# Reshaping a minibinder for an RCK C-terminal domain protein

Target, an RCK C-terminal domain-containing protein from Azospirillum argentinense: MADAVETSHATPFLCDLMSVGGQMVLTERPAAQDEIGKTMAMATAGVVVQIHSNGRAIPFTERHHHIIQPGDLLLVISPAHGDEKAEGQ

Starting binder, 77 residues: SKKKEKKIEKIIKKLNKVLDILADNIEEIIEEAEEEEEEEIEEDDEEVKKILKKVLSIISKNNKIPLKALLKAAKLV

Co-folded model of the target and the binder:
């Protein structure tokens, strides 16, 4: 049995963004395959606010310079899940 | 729901745009914030302002950048 990957750095923080109408959340997740090779600014999954690469937080000043690597953990502000399944079934 | 989705997309686009500008100009922004007088910018979209302030607070804390400099550059003070 393998442990599922869980949030680790965002969970201890009280993230005030989660209270903005419940519309957006801050999550921590591994970089997607289509994000590898891009910068923080070029990632398209939402608003990338921080990257942890090899246990080190990548400075915001590297937003246009750090190339996302396999295994990088992204802190991403993205839409909260919930409204997409309201099809009226 | 569609209306909410469209608003969220606008928020994401604005946040990314502001962050791009801030990252490109961070040294200049810090210097200007120390020298310039405060300007107030009246914006009607309080929700976007609240989200942006919280994002900038996270960035400030995690990168040790003065929060006041980020807020000023984003026209939130």
């Amino acid at each position: 049995m393998a442990d599922a990957v869980e949030t680790s750095h965002a969970t201890p923080f009280l993230c005030d963004l989660m209270s903005v109408g419940g519309q957006m959340v801050l999550t921590e997740r591994p970089a997607a395959q289509d994000e590898i090779g891009k910068t923080m600014a070029m990632a398209t999954a939402g608003v990338v606010v921080q990257i942890h690469s090899n246990g080190r937080a990548i400075p915001f000043t590297e937003r246009h310079h750090h190339i996302i690597q396999p295994g990088d953990l992204l802190l991403v502000i993205s839409p909260a899940h919930g409204d997409e399944k309201a099809e009226g079934q | 729901s569609k209306k909410k989705e469209k608003k969220i997309e606008k928020i994401i686009k604005k946040l990314n745009k502001v962050l791009d500008i801030l990252a490109d100009n961070i040294e200049e922004i810090i210097e200007e914030a120390e020298e310039e007088e405060e300007e107030e910018i009246e914006e009607d979209d309080e929700e976007v302002k609240k989200i942006l302030k919280k994002v900038l607070s996270i960035i400030s804390k995690n990168n040790k950048i003065p929060l006041k400099a980020l807020l000023k550059a984003a026209k939130l003070v």

The binder lays two helices against the target. The site includes a helical stretch from Phe13 to Val20, strand residues such as Met24, Val47, Gln50 and Ile77, and a loop bearing Phe60, Arg63 and His64.

All structures here are models, and every gain, loss or lack of change is calculated rather than measured. Each mutant is built from the incumbent, the best design so far, and compared with it. Substitutions always refer to the binder.

## 1. D20K

Binder Asp20, in the first helix, forms a salt bridge with target Arg63 and touches His64. What happens when its charge is reversed?

Result: The substitution is predicted to be harmful, and the model cannot place the mutant reliably. Lysine cannot keep the salt bridge and probably repels the arginine.

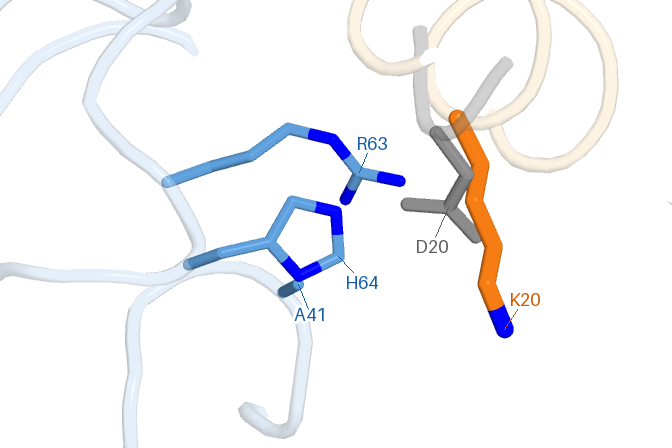
D20K beside target Arg63 and His64, with the old side chain gray, the new one orange and target residues blue. Here and below, any dashes link polar atoms that lie close in one sampled model; the text goes by what most predictions agree on, which may be fewer bonds.

## 2. K4P + L19Y + K54I + I58P

Binder Leu19 rests against target Phe60 and Arg63. Binder Lys4 only grazes target Gln23 and Asp83, as Lys54 does Ser19, and Ile58 does Leu17 and Leu26. How do these four substitutions fare together?

Result: This is a predicted loss, with no dependable binding arrangement. Proline disrupts helices and each helix receives one, a plausible cause, though no substitution is isolated.

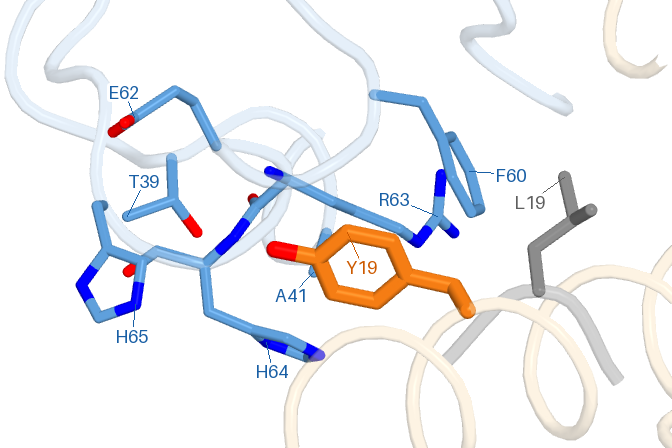
L19Y near target Phe60 and Arg63, with the mutant overlaid on the earlier design's pose.

## 3. K54Y

Binder Lys54, in the second helix, just brushes target Ser19. What does an aromatic ring do here?

Result: It is predicted to be harmless, and the incumbent stays. The tyrosine reaches target Phe13, Leu17 and Leu26, but the contacts do not explain why this brings no gain.

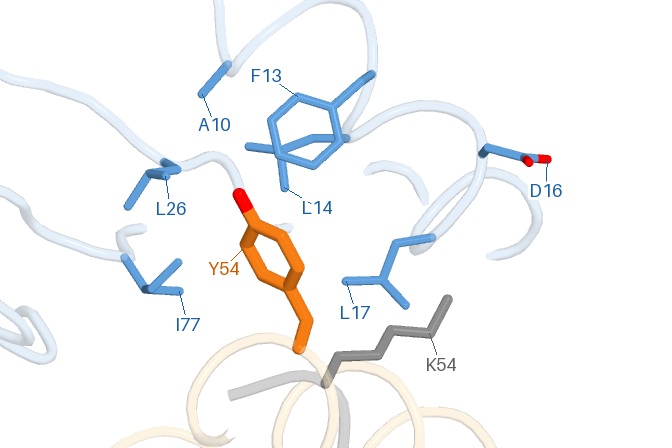
K54Y with target Phe13, Leu17 and Leu26.

## 4. N62D

Binder Asn62, late in the second helix, lies against target Gln50 and hydrogen-bonds to it. Does a negative charge matter?

Result: The prediction is essentially unchanged, so asparagine stays. Aspartate has nearly the same shape and keeps both interactions, which likely makes it an even trade.

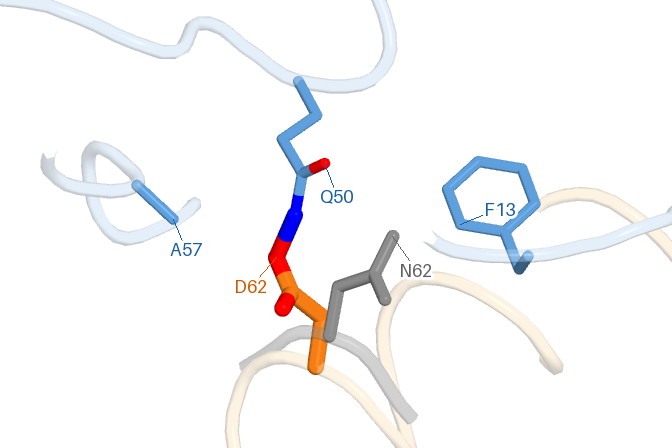
N62D with target Phe13 and Gln50.

## 5. I51M

Binder Ile51, in the second helix, contacts target Val20. How does a longer, unbranched side chain compare?

Result: A large predicted gain makes this mutant the incumbent. Met51 keeps target Val20 and adds Gln23 and Met24. Elsewhere, binder Lys4 settles against target Gln23, and binder Ile59 against target Ile77. Flexible methionine probably covers surface that isoleucine cannot reach.

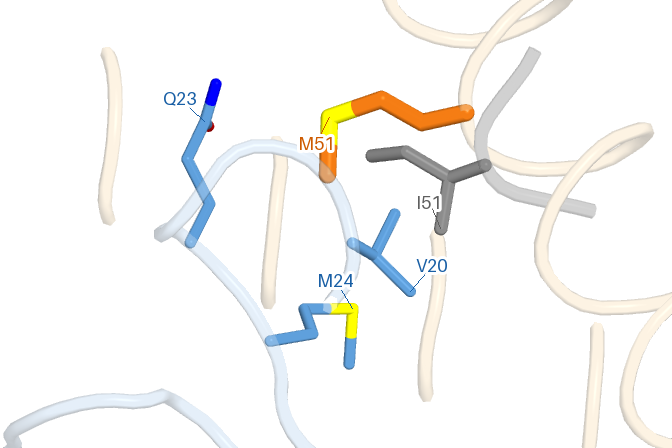
I51M with target Val20, Gln23 and Met24, the old binder overlaid on the new pose.

## 6. L19W + D20L + L22I + M51Q

Binder Leu19 and Leu22 lean on target Phe60, binder Asp20 pairs with target Arg63, and binder Met51 covers target Val20, Gln23 and Met24. What follows from replacing all four?

Result: The combination is predicted to be very harmful, and its placement is uncertain. It removes the salt bridge, adds bulk at position 19 and makes position 51 polar. Any of these could contribute.

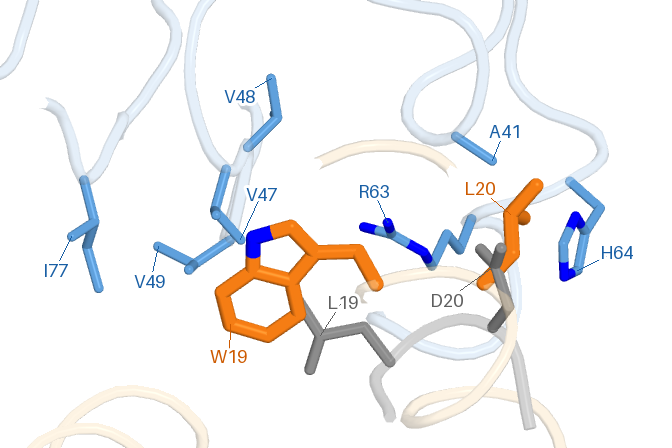
L19W + D20L near target Val47, Arg63 and His64, with the mutant overlaid on the earlier design's pose.

## 7. L19M + A23S + D24L + I58V

Binder Leu19 and Ala23 touch target Phe60 and Arg63, and binder Asp24 hydrogen-bonds to target His64. Binder Ile58 skims target Val20 and Leu26. How does this set compare?

Result: It is predicted to be harmless, and none of it is carried forward. Met19 and Ser23 keep the old contacts. Leu24 loses the bond to target His64, but binder Ser23 and Asp20 each form one, perhaps compensating. Val58 meets target Phe13, Asp16 and Leu17.

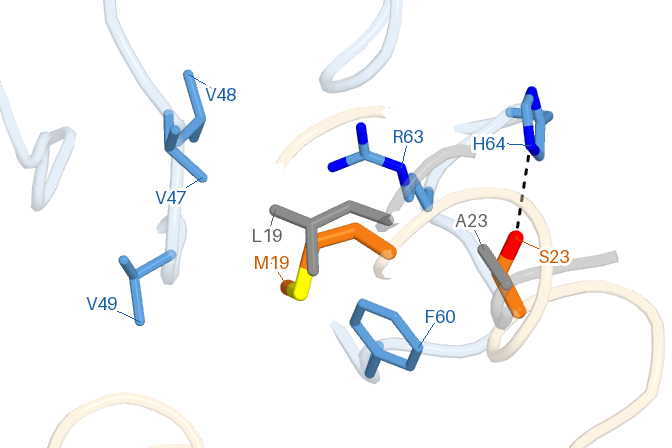
L19M + A23S with target Phe60, Arg63 and His64.

## 8. N62I

In the incumbent, binder Asn62 hydrogen-bonds through its backbone to target Gln50. What does a hydrophobic side chain change?

Result: The substitution is predicted to be helpful and joins the incumbent. Ile62 keeps the backbone bond and nestles against target Phe13, Leu26 and Gln50, while contacts along the binder's first helix shift. Since aspartate made no difference here, the benefit likely comes from covering nonpolar surface.

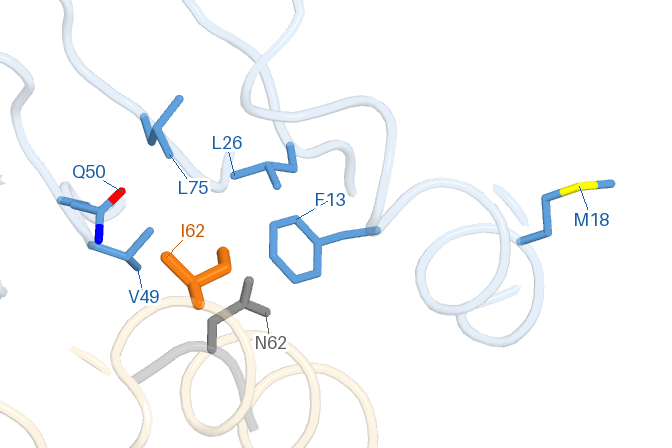
N62I with target Phe13, Leu26 and Gln50.

## 9. K50S

Binder Lys50, in the second helix, has no lasting contact with the target. Does shortening it matter?

Result: The predicted effect is neutral, and lysine stays. Serine makes no stable contact either, so the position seems to lie outside the interface.

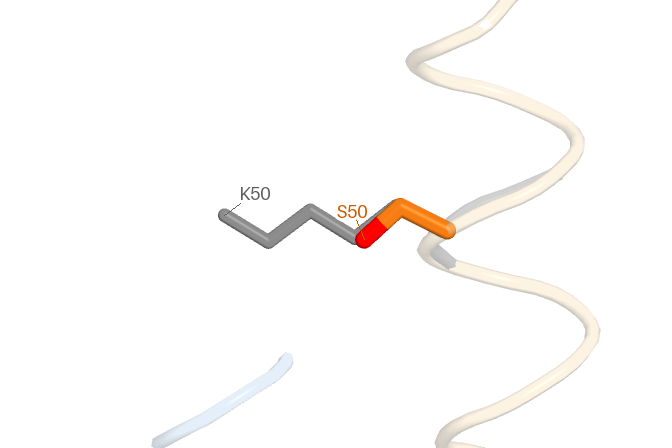
K50S, with no target residue close enough to draw.

## 10. L19Q

Binder Leu19 now sits among target Val47, Phe60 and Arg63. How does a polar residue of similar size fare?

Result: This is a predicted loss. Gln19 hydrogen-bonds to target Arg63 and the backbones of Val48 and Phe60, but loses the Val47 contact. The new bonds probably fail to repay the cost of stripping water from an amide.

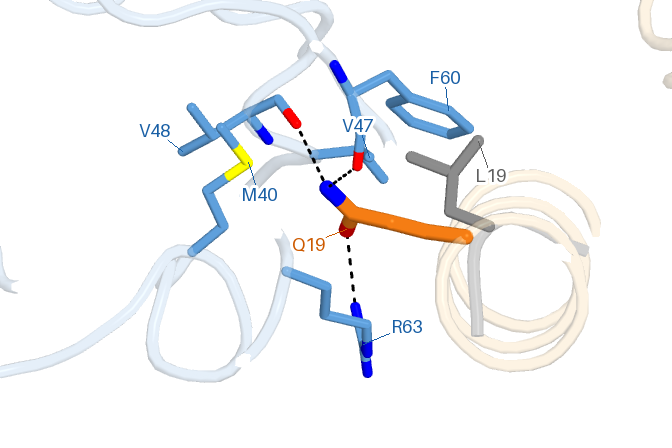
L19Q with target Val47, Val48, Phe60 and Arg63.

## 11. N16F

Binder Asn16, in the first helix, hydrogen-bonds to target Arg63. What happens with phenylalanine in its place?

Result: A large loss is predicted. The ring lies against target Gly46 and Val47 but cannot make the hydrogen bond. Farther away, binder Lys4 and Glu47 lose target Gln23, and binder Met51 loses target Met24. This suggests that the bulky ring also shifts the binder.

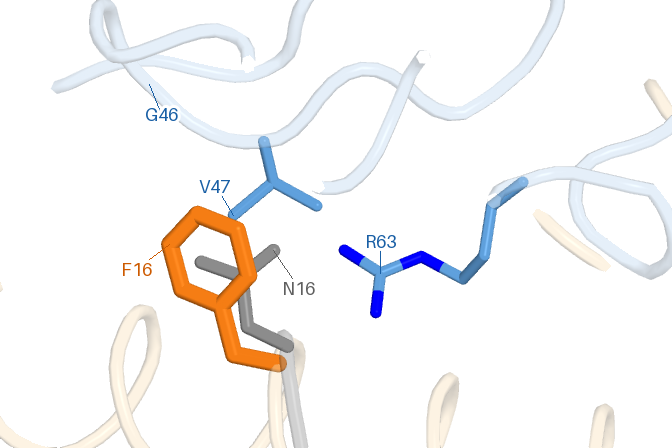
N16F with target Gly46, Val47 and Arg63.

## 12. K4R + I12W + L19F + N63L

Binder Lys4 touches target Gln23, Ile12 covers target Met24, Gly46, Val47 and Pro79, and Leu19 meets target Val47, Phe60 and Arg63. Binder Asn63 hydrogen-bonds to the target backbone at Val49 and Phe60. What do these substitutions do together?

Result: They are predicted to be very harmful. Arg4 bonds to target Gln23, Trp12 trades target Gly46 for Ser78, and Phe19 adds target Val49. However, Leu63 loses the bonds to the target backbone, and binder Met51 slips off target Met24. Lost hydrogen bonds and crowding are both possible causes.

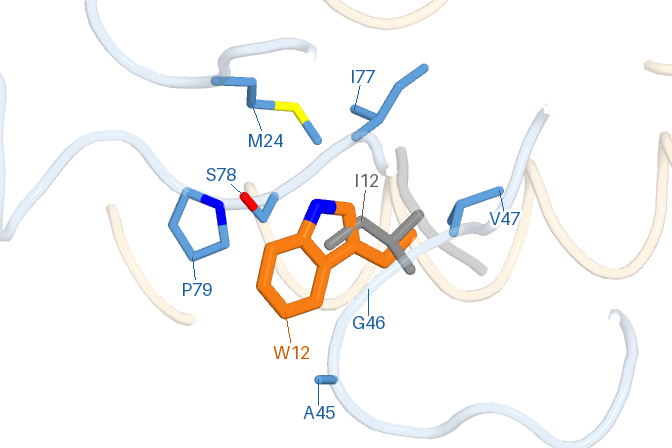
I12W with target Met24, Val47, Ser78 and Pro79.

## 13. K4M + E5R + I12M + E35K

In the first helix, binder Lys4 touches target Gln23 and Ile12 spans target Met24, Gly46, Val47 and Pro79. Binder Glu5 and Glu35 have no regular partner on the target. How does this combination fare?

Result: It brings a predicted gain, and all four substitutions enter the incumbent. Met12 keeps the old contacts and adds target Ser78, Met4 stays on target Gln23, and Arg5 and Lys35 remain clear of the interface. Binder Glu47 loses its bond to target Gln23. A closer fit at position 12 is plausible, but no substitution can be credited alone.

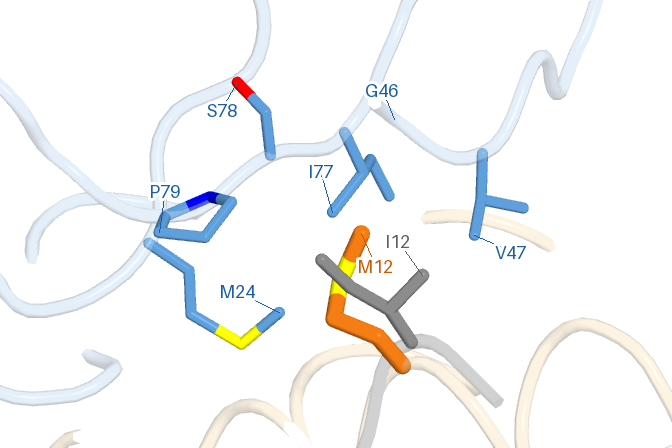
I12M with target Met24, Gly46, Val47, Ser78 and Pro79.

## 14. V55N

Binder Val55, in the second helix, contacts target Val20, Met24 and Ile77. What does a small polar residue do here?

Result: The substitution is predicted to be harmless, and valine stays. Asn55 keeps only Ile77. New contacts from binder Ile8 to target Met24 and from binder Asn16 to target Val47 may offset this.

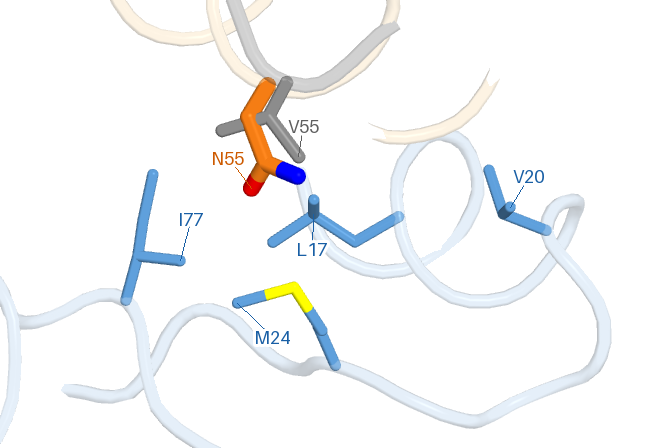
V55N with target Val20, Met24 and Ile77.

## 15. N63H

Binder Asn63, at the end of the second helix, touches target Pro59 and Phe60 and bonds to the backbones of Val49 and Phe60. How does histidine compare?

Result: It is predicted to be harmful. His63 keeps the bond to target Val49 but loses the one to Phe60, and binder Ala23 and Ile26 lose target Thr61. Asparagine's compact amide appears to bridge these backbone groups in a way the ring cannot.

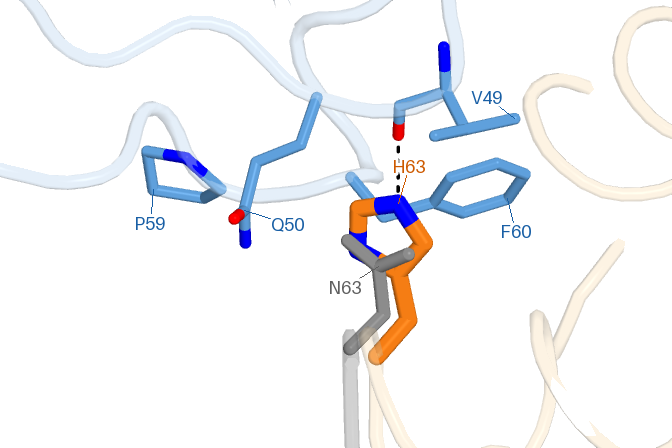
N63H with target Val49, Gln50, Pro59 and Phe60.

## 16. I8V

Binder Ile8, early in the first helix, touches target Gln23 and Pro79. Does trimming one carbon matter?

Result: The prediction shows no real change, and the incumbent stands. Val8 keeps only Pro79, and binder Lys61 loses its salt bridge to target Asp16. Neither lost contact seems essential.

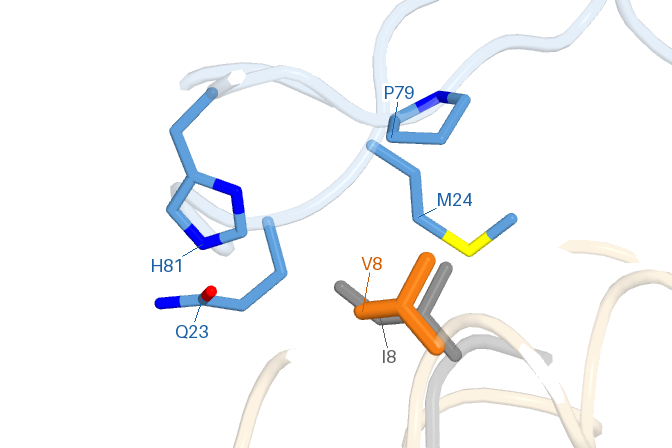
I8V with target Gln23, Met24 and Pro79.

## The best design

The overall best is mutant 13, carrying K4M + E5R + I12M + E35K + I51M + N62I. It represents a large predicted gain over the start, and its interface is modelled with confidence.

Final binder: SKKMRKKIEKIMKKLNKVLDILADNIEEIIEEAEKEEEEEIEEDDEEVKKMLKKVLSIISKINKIPLKALLKAAKLV

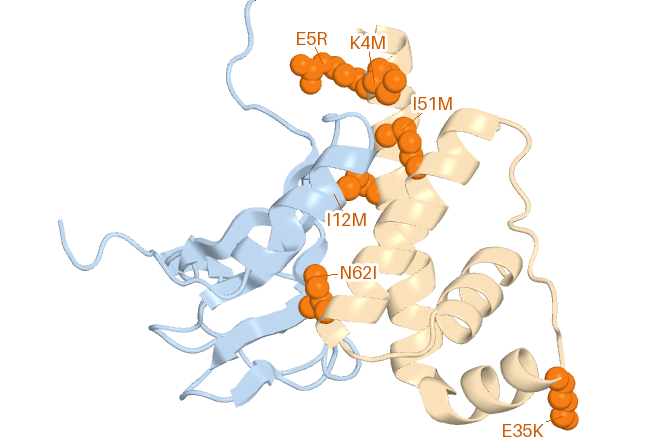
The final complex, with the target pale blue, the binder pale orange and side chains that differ from the start as orange spheres.

## What this target wants

The predictions favor hydrophobic side chains fitted to particular patches. The clearest cases are methionine at binder position 51, over target Val20, Gln23 and Met24, and isoleucine at 62, against target Phe13 and Leu26. Position 19 suits leucine beside target Val47 and Phe60. Methionine at 12 belongs to a favorable combination but is untested alone.

They also favor keeping the binder's polar anchors: Asn16 and Asp20 facing target Arg63, and Asn63 bonding to the target backbone at Val49 and Phe60. Positions 8, 50, 54 and 55 tolerate the substitutions tried.

The predictions argue against lysine at 20, glutamine at 19, phenylalanine at 16 and histidine at 63. Helix prolines and aromatic rings at 12 or 19 appear only in losing combinations, so the case against them is weaker. Extra contacts alone are no guarantee of a predicted gain, as tyrosine at 54 and glutamine at 19 show.